# Exploring a nanobody interface with a *Desulfuromonas* DUF4242 protein

Target, the DUF4242 domain-containing protein from *Desulfuromonas*: MLASGWLSFKQDNVEDDMPTFVVERDLEGAGWLSAEQLEGIAHRACEIVDAMDHQVTWVESYVTENKFYCVYVAPDVAAVQEHAMRGELPISRVAEVFKKFGPEVDNA

Starting nanobody binder, numbered sequentially along the chain: QVQLQESGGGLVQAGGSLRLSCAASGHSLWYAATGWFRQAPGKEREFVGAIQKFDDSTSYADSVKDRFTISRDNAKNTVYLEMNNLKPEDTAVYYCAATEKVRRELDSEELYDYWGQGTQVTVSS

Folding the sequences together gives this model.
């Protein structure tokens, strides 16, 4: 089993290789959005994911005083930009995530 | 190149009704708060009412509360001002305006970045 473990990792890794992106969106006053407004944004974002046949996955978003930080999984940056363009909320920056770390990283 | 165009103004008798439209191009009005303002001859422009972005919550000036209703049709990218029980003092040029900013209060002219050309409403006694 250990001798073939590299081949197992190769088979297991094919579906896990899609990139993750952090997308910034400038929105003056974003921290004042109501729960109802956030629900409206979320509903629209999910409709667009469905319309794109789930080629983009919206993972989560963080709302700060004047900015969103949105996390997507997608095949490339163009797919993220298409989702954003359909949603008509401007992207100010897109960054591909190369590594993720935190207090629990060694437990895996 | 955001453009707002009001329509639906005209002459109406006191007690009548009128619906104004604010059609947008170059930007979706779901992503913008939309306000209605009016200016009567010789007076300063005043707030009438507004609808928030991302939801349908509305607010109104006291003078029009319970008579005017604002709604949005996202498929047509249009905001409406439905005016009922019109009075001669409602006579004015009506403007729609839009902002991408998020604010709890929408009644300040300075908040709005895009303005329409205005449509005349005249209420005869």
């Amino acid at each position: 089993m250990l001798a073939s473990g590299w081949l197992s990792f190769k088979q297991d890794n094919v579906e896990d290789d899609m990139p993750t992106f952090v997308v910034e969106r400038d929105l003056e006053g974003a921290g004042w959005l109501s729960a109802e407004q956030l629900e409206g944004i979320a509903h629209r974002a999910c409709e667009i994911v469905d319309a794109m046949d789930h080629q983009v996955t919206w993972v989560e978003s963080y709302v700060t005083e004047n900015k969103f930080y949105c996390v997507y999984v997608a095949p490339d940056v163009a797919a993220v930009q298409e989702h954003a363009m359909r949603g008509e909320l401007p992207i100010s920056r897109v960054a591909e995530v190369f590594k993720k770390f935190g207090p629990e990283v060694d437990n895996a | 190149q955001v453009q707002l165009q009001e329509s639906g103004g005209g002459l109406v008798q006191a007690g009548g009704s009128l619906r104004l439209s604010c059609a947008a191009s170059g930007h979706s009005l779901w992503y913008a708060a939309t306000g209605w303002f009016r200016q009567a001859p010789g007076k300063e422009r005043e707030f009438v009412g507004a609808i928030q972005k991302f939801d349908d919550s509305t607010s109104y000036a006291d003078s029009v509360k319970d008579r005017f209703t604002i709604s949005r049709d996202n498929a047509k990218n249009t905001v409406y001002l439905e005016m009922n029980n019109l009075k001669p003092e409602d006579t004015a040029v009506y403007y729609c305006a839009a902002t991408e900013k998020v604010r709890r209060e929408l009644d300040s002219e300075e908040l709005y970045d895009y303005w329409g050309q205005g449509t005349q409403v005249t209420v005869s006694s």

All structures and binding changes described here were predicted by computation, not observed in experiments.

## Variant 1: Lys101

In this binder, threonine in place of Lys101 left predicted binding about the same. The CDR3 lysine had rested against target Glu28, and threonine kept that contact while adding a hydrogen bond. However, binder Arg103 lost its salt bridge to the same glutamate, and binder Tyr31 traded target Glu88 for Leu27. Gains and losses may have cancelled, and the starting design remained the current lead.

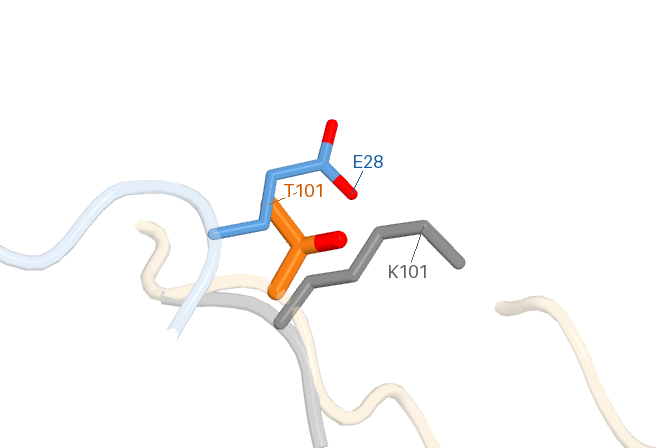
Threonine (orange) in place of binder Lys101 (gray), beside target Glu28 (blue). In every panel, a dashed line is a polar contact in that particular model; the discussion ignores those that don't recur across predictions.

## Variant 2: Ser28, Glu100, Lys101 and Arg104

With alanine in place of Ser28, phenylalanine in place of Glu100, glutamate in place of Lys101 and tyrosine in place of Arg104, the binder was predicted to associate far less readily than the current lead. No reliable complex emerged. Ser28 had touched target Glu88, and Arg104 target Trp32. Glutamate at 101 might have repelled target Glu28, but no single replacement could be blamed.

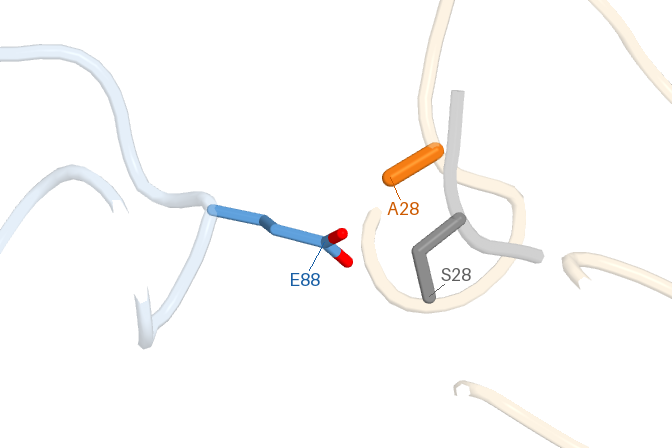
Alanine in place of binder Ser28, with target Glu88.

## Variant 3: Trp30

With serine in place of Trp30, predicted engagement of the target waned. The large CDR1 ring had lain against target Gly40, Ile41 and Arg44, along a helix. Small, polar serine probably could not cover that surface, although its placement was uncertain.

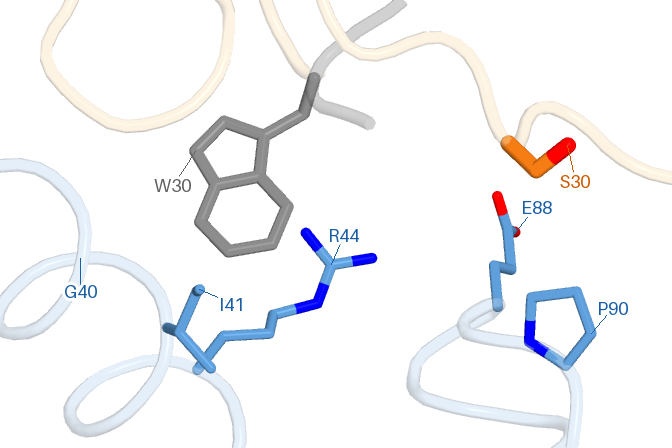
Serine in place of binder Trp30, overlaid on the earlier pose near target Gly40, Ile41 and Arg44.

## Variant 4: Trp30, Phe54, Val102 and Arg104

As for glutamine in place of Trp30, asparagine in place of Phe54, lysine in place of Val102 and serine in place of Arg104, the binder ended up with far worse predicted binding and no dependable pose. Phe54 in CDR2 had nestled among target Leu27, Leu33, Gln37, Ile41 and Leu89, while Val102 met target Leu27, Gly29, Trp32 and Leu33. Together, the polar replacements probably suited this largely hydrophobic surface poorly.

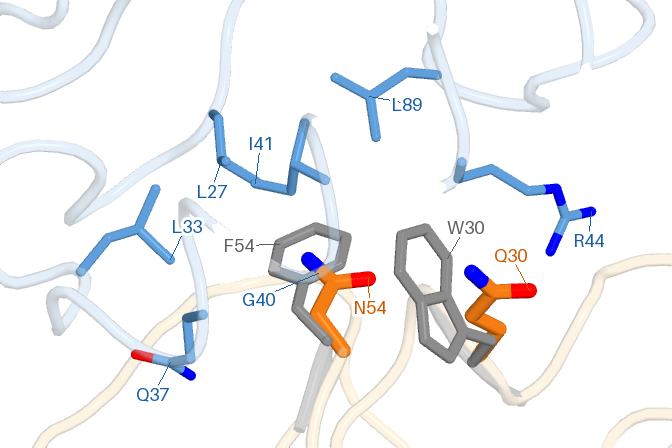
Asparagine in place of binder Phe54 and glutamine in place of Trp30, overlaid on the earlier pose near target Leu33, Ile41 and Arg44.

## Variant 5: Tyr31

In this binder, lysine in place of Tyr31 greatly boosted predicted binding. Tyrosine had hydrogen-bonded to the backbone of target Gly87 and leaned on the loop from Gly87 to Leu89. Lysine instead bonded to the backbone of target Glu88 and lay against that residue, whose negative charge may have favored it.

Binder Trp30 also reached target Leu89. Meanwhile, binder Lys101 lost target Glu28, and binder Val102 lost both its contact with target Leu27 and its backbone hydrogen bond to Glu28. Despite those losses, this variant became the current lead.

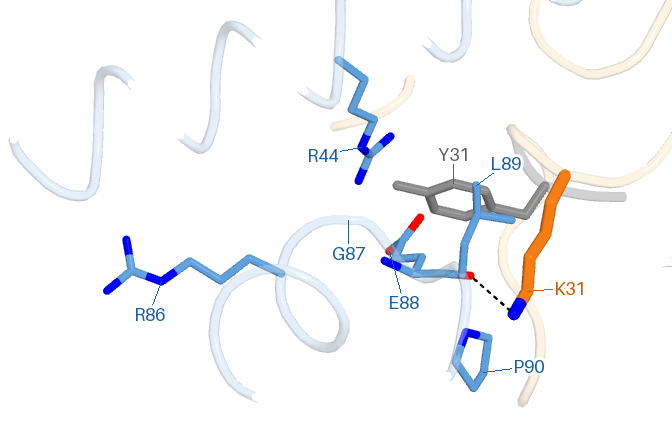
Lysine in place of binder Tyr31, with target Gly87, Glu88 and Leu89.

## Variant 6: Lys53

The variant with leucine in place of Lys53 was predicted to associate far less readily than the current lead, and it could not be placed reliably. Lys53 had hydrogen-bonded to target Gln37 through its backbone, which leucine could also supply, so the contacts did not explain the drop.

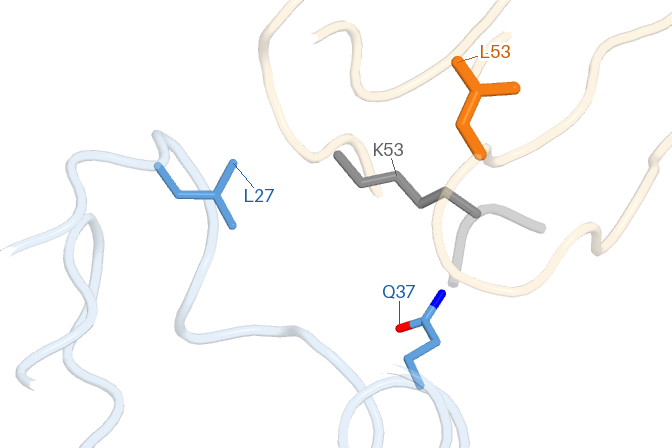
Leucine in place of binder Lys53, with target Leu27 and Gln37.

## Variant 7: Phe54

With glutamate in place of Phe54, modelled engagement fell sharply, leaving the bound arrangement uncertain. The ring had occupied a patch lined by target Leu27, Leu33, Ile41 and Leu89. Burying a charge among such side chains costs favorable interactions with water, which likely contributed.

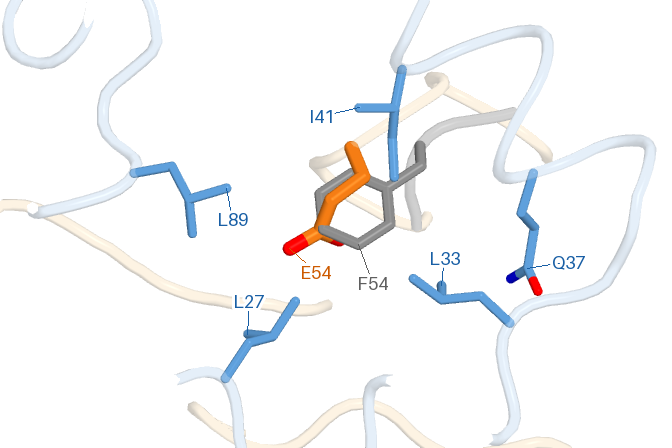
Glutamate in place of binder Phe54, with target Leu27, Leu33, Ile41 and Leu89.

## Variant 8: Ser28, Lys53, Asp55 and Val102

As for isoleucine in place of Ser28, tyrosine in place of Lys53, leucine in place of Asp55 and isoleucine in place of Val102, predicted binding ended up far worse. In the current lead, Ser28 hydrogen-bonded to target Glu88 and Asp55 touched target Glu36 and Gln37. Hydrophobic replacements may have suited those polar neighbors badly, but with several changes and no trustworthy structure, the cause stayed open.

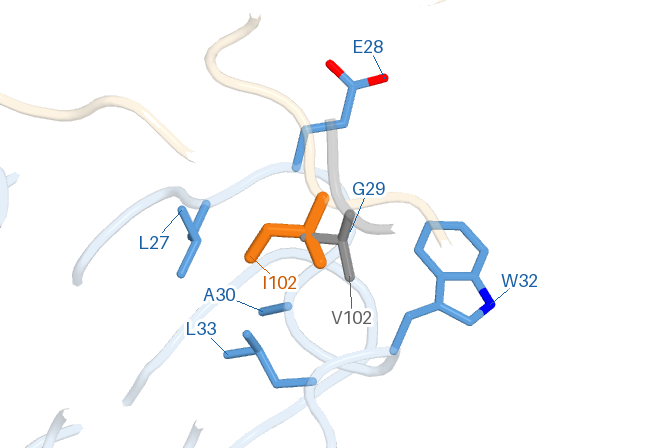
Isoleucine in place of binder Val102, with target Gly29, Trp32 and Leu33.

## Variant 9: Asp55

In this binder, glutamate in place of Asp55 improved predicted binding. Both side chains lay against target Glu36 and Gln37, so the contacts offered no clear explanation. The extra methylene may have let the negative charge sit more comfortably beside target Glu36. Glu55 joined Lys31 in the current lead.

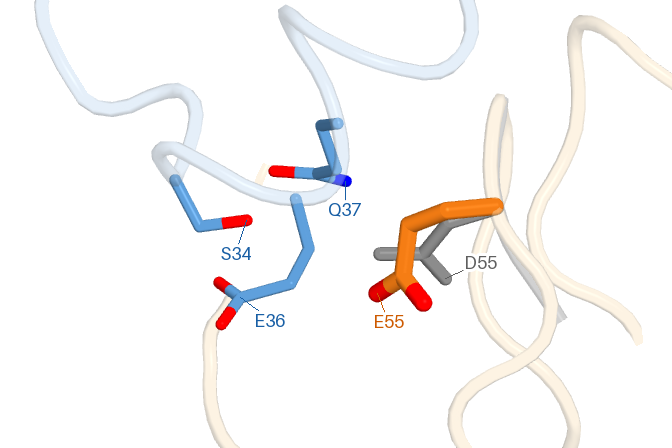
Glutamate in place of binder Asp55, with target Ser34, Glu36 and Gln37.

## Variant 10: Trp30, Phe54, Glu55 and Val102

Carrying phenylalanine in place of Trp30, serine in place of Phe54, glutamine in place of Glu55 and isoleucine in place of Val102, the binder was expected to associate far less readily than the current lead. Its position on the target was unresolved. Removing the ring at 54 from the hydrophobic patch was a plausible cause, though not an isolated one.

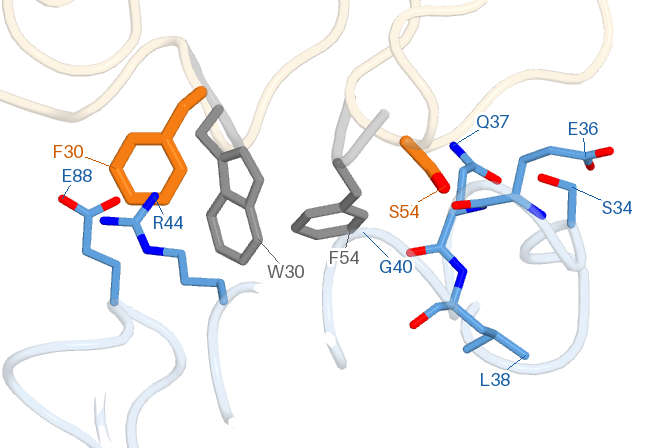
Serine in place of binder Phe54 and phenylalanine in place of Trp30, overlaid on the earlier pose near target Gln37, Gly40 and Arg44.

## Variant 11: Phe54

With methionine in place of Phe54, computed engagement weakened greatly. Methionine retained target Ile41 but lost Leu27, Leu33, Gln37 and Leu89. Hydrophobicity alone therefore seemed insufficient: a slender, flexible chain apparently could not span the patch as a broad ring did.

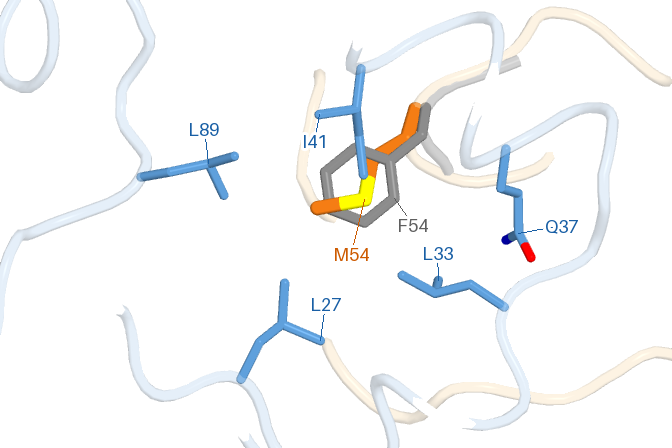
Methionine in place of binder Phe54, with target Leu27, Leu33, Gln37, Ile41 and Leu89.

## Variant 12: Trp30

As for phenylalanine in place of Trp30, the binder ended up with worse predicted binding. The smaller ring kept target Arg44 and picked up Gly40, but gave up Ile41 and Leu89. Binder Ser28 settled against target Glu88, while binder Lys31 lost its packing there. Reduced hydrophobic coverage may have been the cost in this setting.

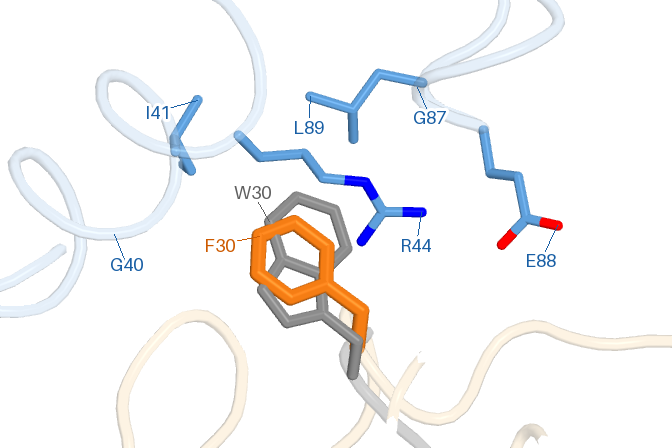
Phenylalanine in place of binder Trp30, with target Gly40, Ile41, Arg44 and Leu89.

## Variant 13: Ser28, Gln52, Phe54 and Glu55

The variant with asparagine in place of Ser28, methionine in place of Gln52, valine in place of Phe54 and aspartate in place of Glu55 was predicted to associate far less readily, and gave no credible complex. It removed the amide of Gln52, a hydrogen-bond partner of target Gln37, shrank the side chain in the hydrophobic patch and undid the gain at 55. Any of these could have contributed.

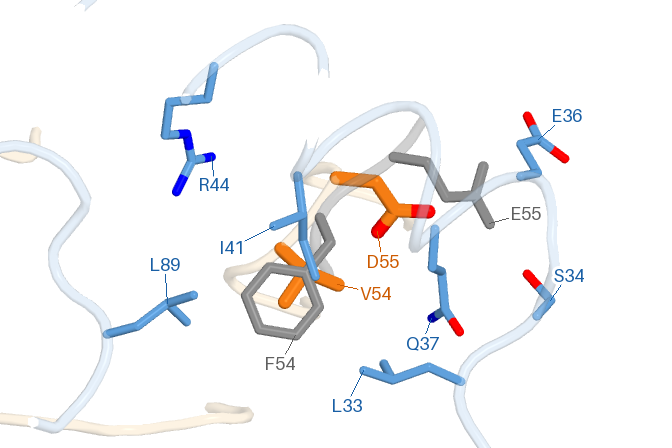
Valine in place of binder Phe54 and aspartate in place of Glu55, with target Glu36, Gln37 and Ile41.

## Variant 14: Phe54

With tyrosine in place of Phe54, predicted engagement persisted essentially unchanged. Tyrosine lost target Leu27 but held Leu33, Gln37, Ile41 and Leu89, supporting the idea that this patch suited an aromatic ring. The hydroxyl brought no evident benefit, and the current lead kept phenylalanine.

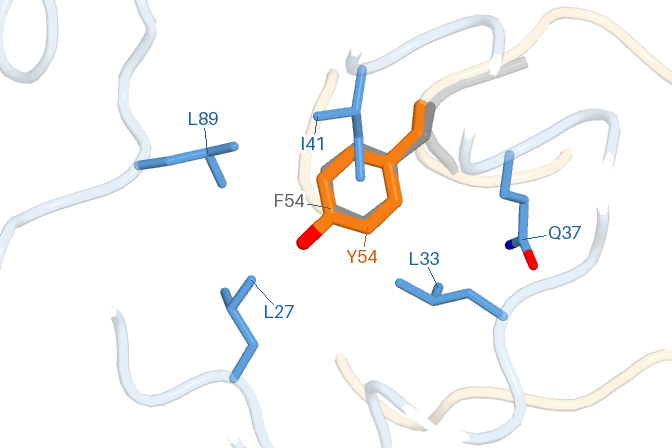
Tyrosine in place of binder Phe54, with target Leu27, Leu33, Gln37, Ile41 and Leu89.

## Variant 15: Trp30, Ala32, Lys53 and Glu55

As for arginine in place of Trp30, tyrosine in place of Ala32, arginine in place of Lys53 and aspartate in place of Glu55, modelled binding ended up far worse. Arg30 formed a salt bridge with target Glu88, but abandoned the hydrophobic contacts and brought its positive charge close to target Arg44. Tyr32 found no stable partner, and positions 53 and 55 kept theirs.

Binder Lys31 lost its hydrogen bond, although CDR3 recovered contacts with target Leu27 and Glu28. Charge repulsion was one possible contributor among several.

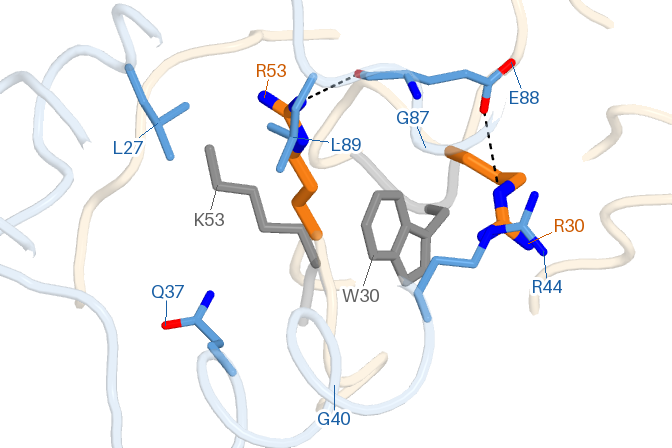
Arginines in place of binder Trp30 and Lys53, with target Gln37, Arg44 and Glu88.

## Variant 16: Trp30

In this binder, arginine in place of Trp30 greatly reduced predicted binding and yielded no well-defined pose. This replacement was thus damaging by itself, probably because it exchanged a ring covering target Ile41 and Leu89 for a like charge beside target Arg44.

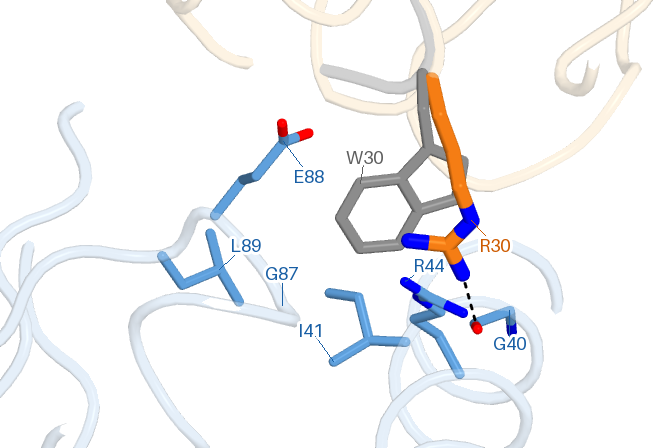
Arginine in place of binder Trp30, with target Ile41, Arg44 and Leu89.

## Variant 17: Phe54

With proline in place of Phe54, the binder was expected to associate far less readily than the current lead. Proline reached only target Ile41, and the binder shifted. Its Trp30 left target Ile41 and Arg44, and its Ser28 lost the hydrogen bond to target Glu88. New contacts from binder Glu55 to target Gly40 and Ile41, and a salt bridge from binder Arg72 to target Glu88, apparently could not compensate.

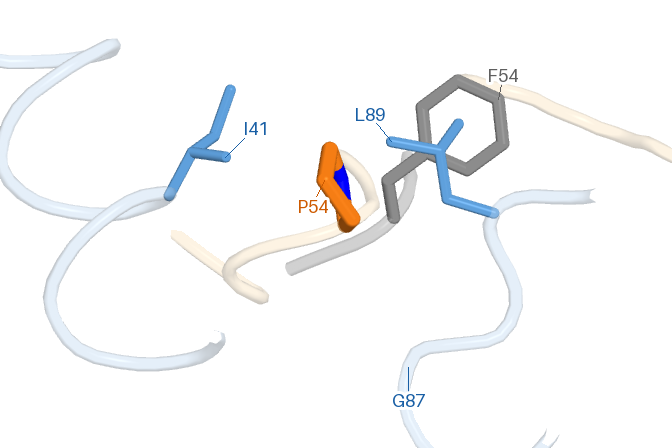
Proline in place of binder Phe54, with the old binder overlaid on the new pose near target Ile41, Gly87 and Leu89.

## Variant 18: Val102

With glycine in place of Val102, predicted engagement dropped steeply. Valine had fitted against target Gly29, Trp32 and Leu33, whereas glycine made no lasting contact. The lost hydrophobic packing probably mattered, and glycine may also have loosened CDR3.

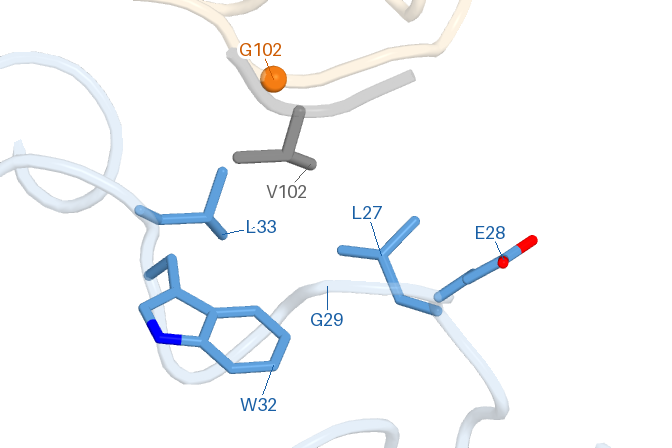
Glycine in place of binder Val102, with target Gly29, Trp32 and Leu33.

## Variant 19: Trp30, Lys31, Lys53 and Glu100

As for phenylalanine in place of Trp30, asparagine in place of Lys31, alanine in place of Lys53 and phenylalanine in place of Glu100, the binder ended up with better predicted binding and became the current lead. Phe30 lay against target Gly40 and Arg44. Asn31 hydrogen-bonded to the backbone of target Gly87 as well as Glu88, Ala53 preserved the backbone bond to target Gln37, and Phe100 only grazed target Leu27.

Binder Lys101 regained target Glu28, binder Val102 regained target Leu27, and binder Ser28 now bonded to target Glu88 through its own backbone. Since Phe30 alone had been unfavorable, its companions presumably offset or altered its effect, but none could be credited individually.

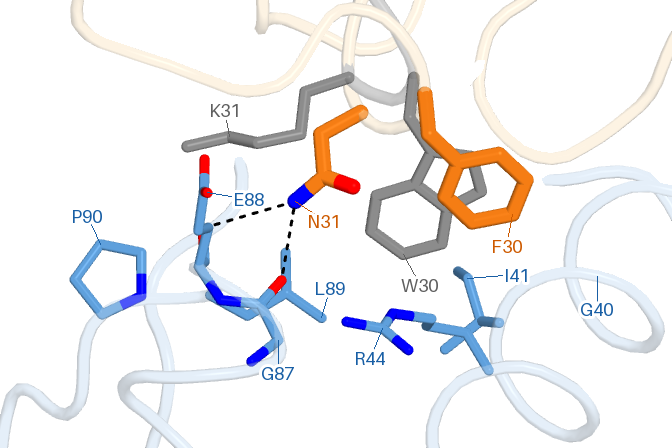
Phenylalanine in place of binder Trp30 and asparagine in place of Lys31, with target Gly40, Arg44, Gly87 and Glu88.

## The resulting design

Variant 19 was the best overall, with far better predicted binding than the starting nanobody. It differed from the start by carrying Phe30, Asn31, Ala53, Glu55 and Phe100.

Final sequence: QVQLQESGGGLVQAGGSLRLSCAASGHSLFNAATGWFRQAPGKEREFVGAIQAFEDSTSYADSVKDRFTISRDNAKNTVYLEMNNLKPEDTAVYYCAATFKVRRELDSEELYDYWGQGTQVTVSS

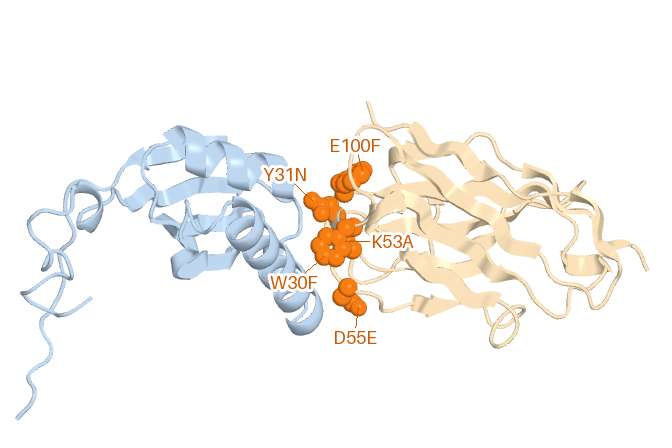
The whole final complex, with the target pale blue, the binder pale orange and the side chains that differ from the start as orange spheres.

## What this target wants from a binder

The predictions favored an interface built on binder positions 54, 30 and 102. Position 54 did best with phenylalanine or tyrosine in the patch around target Leu33, Ile41 and Leu89. Position 30 favored an aromatic ring beside target Arg44, with tryptophan ahead of phenylalanine when compared directly. Valine at 102 supplied packing against target Trp32 and Leu33.

Around these, the predictions favored a hydrogen-bond donor at 31 that reached the backbone of target Glu88 (lysine, or asparagine in combination), and glutamate over aspartate at 55. Every lead also kept hydrogen bonds to target Gln37 from binder Gln52 and the backbone at 53.

The replacements to avoid, as modelled, were glutamate, methionine or proline at 54, serine or arginine at 30, glycine at 102 and, for reasons the contacts did not reveal, leucine at 53.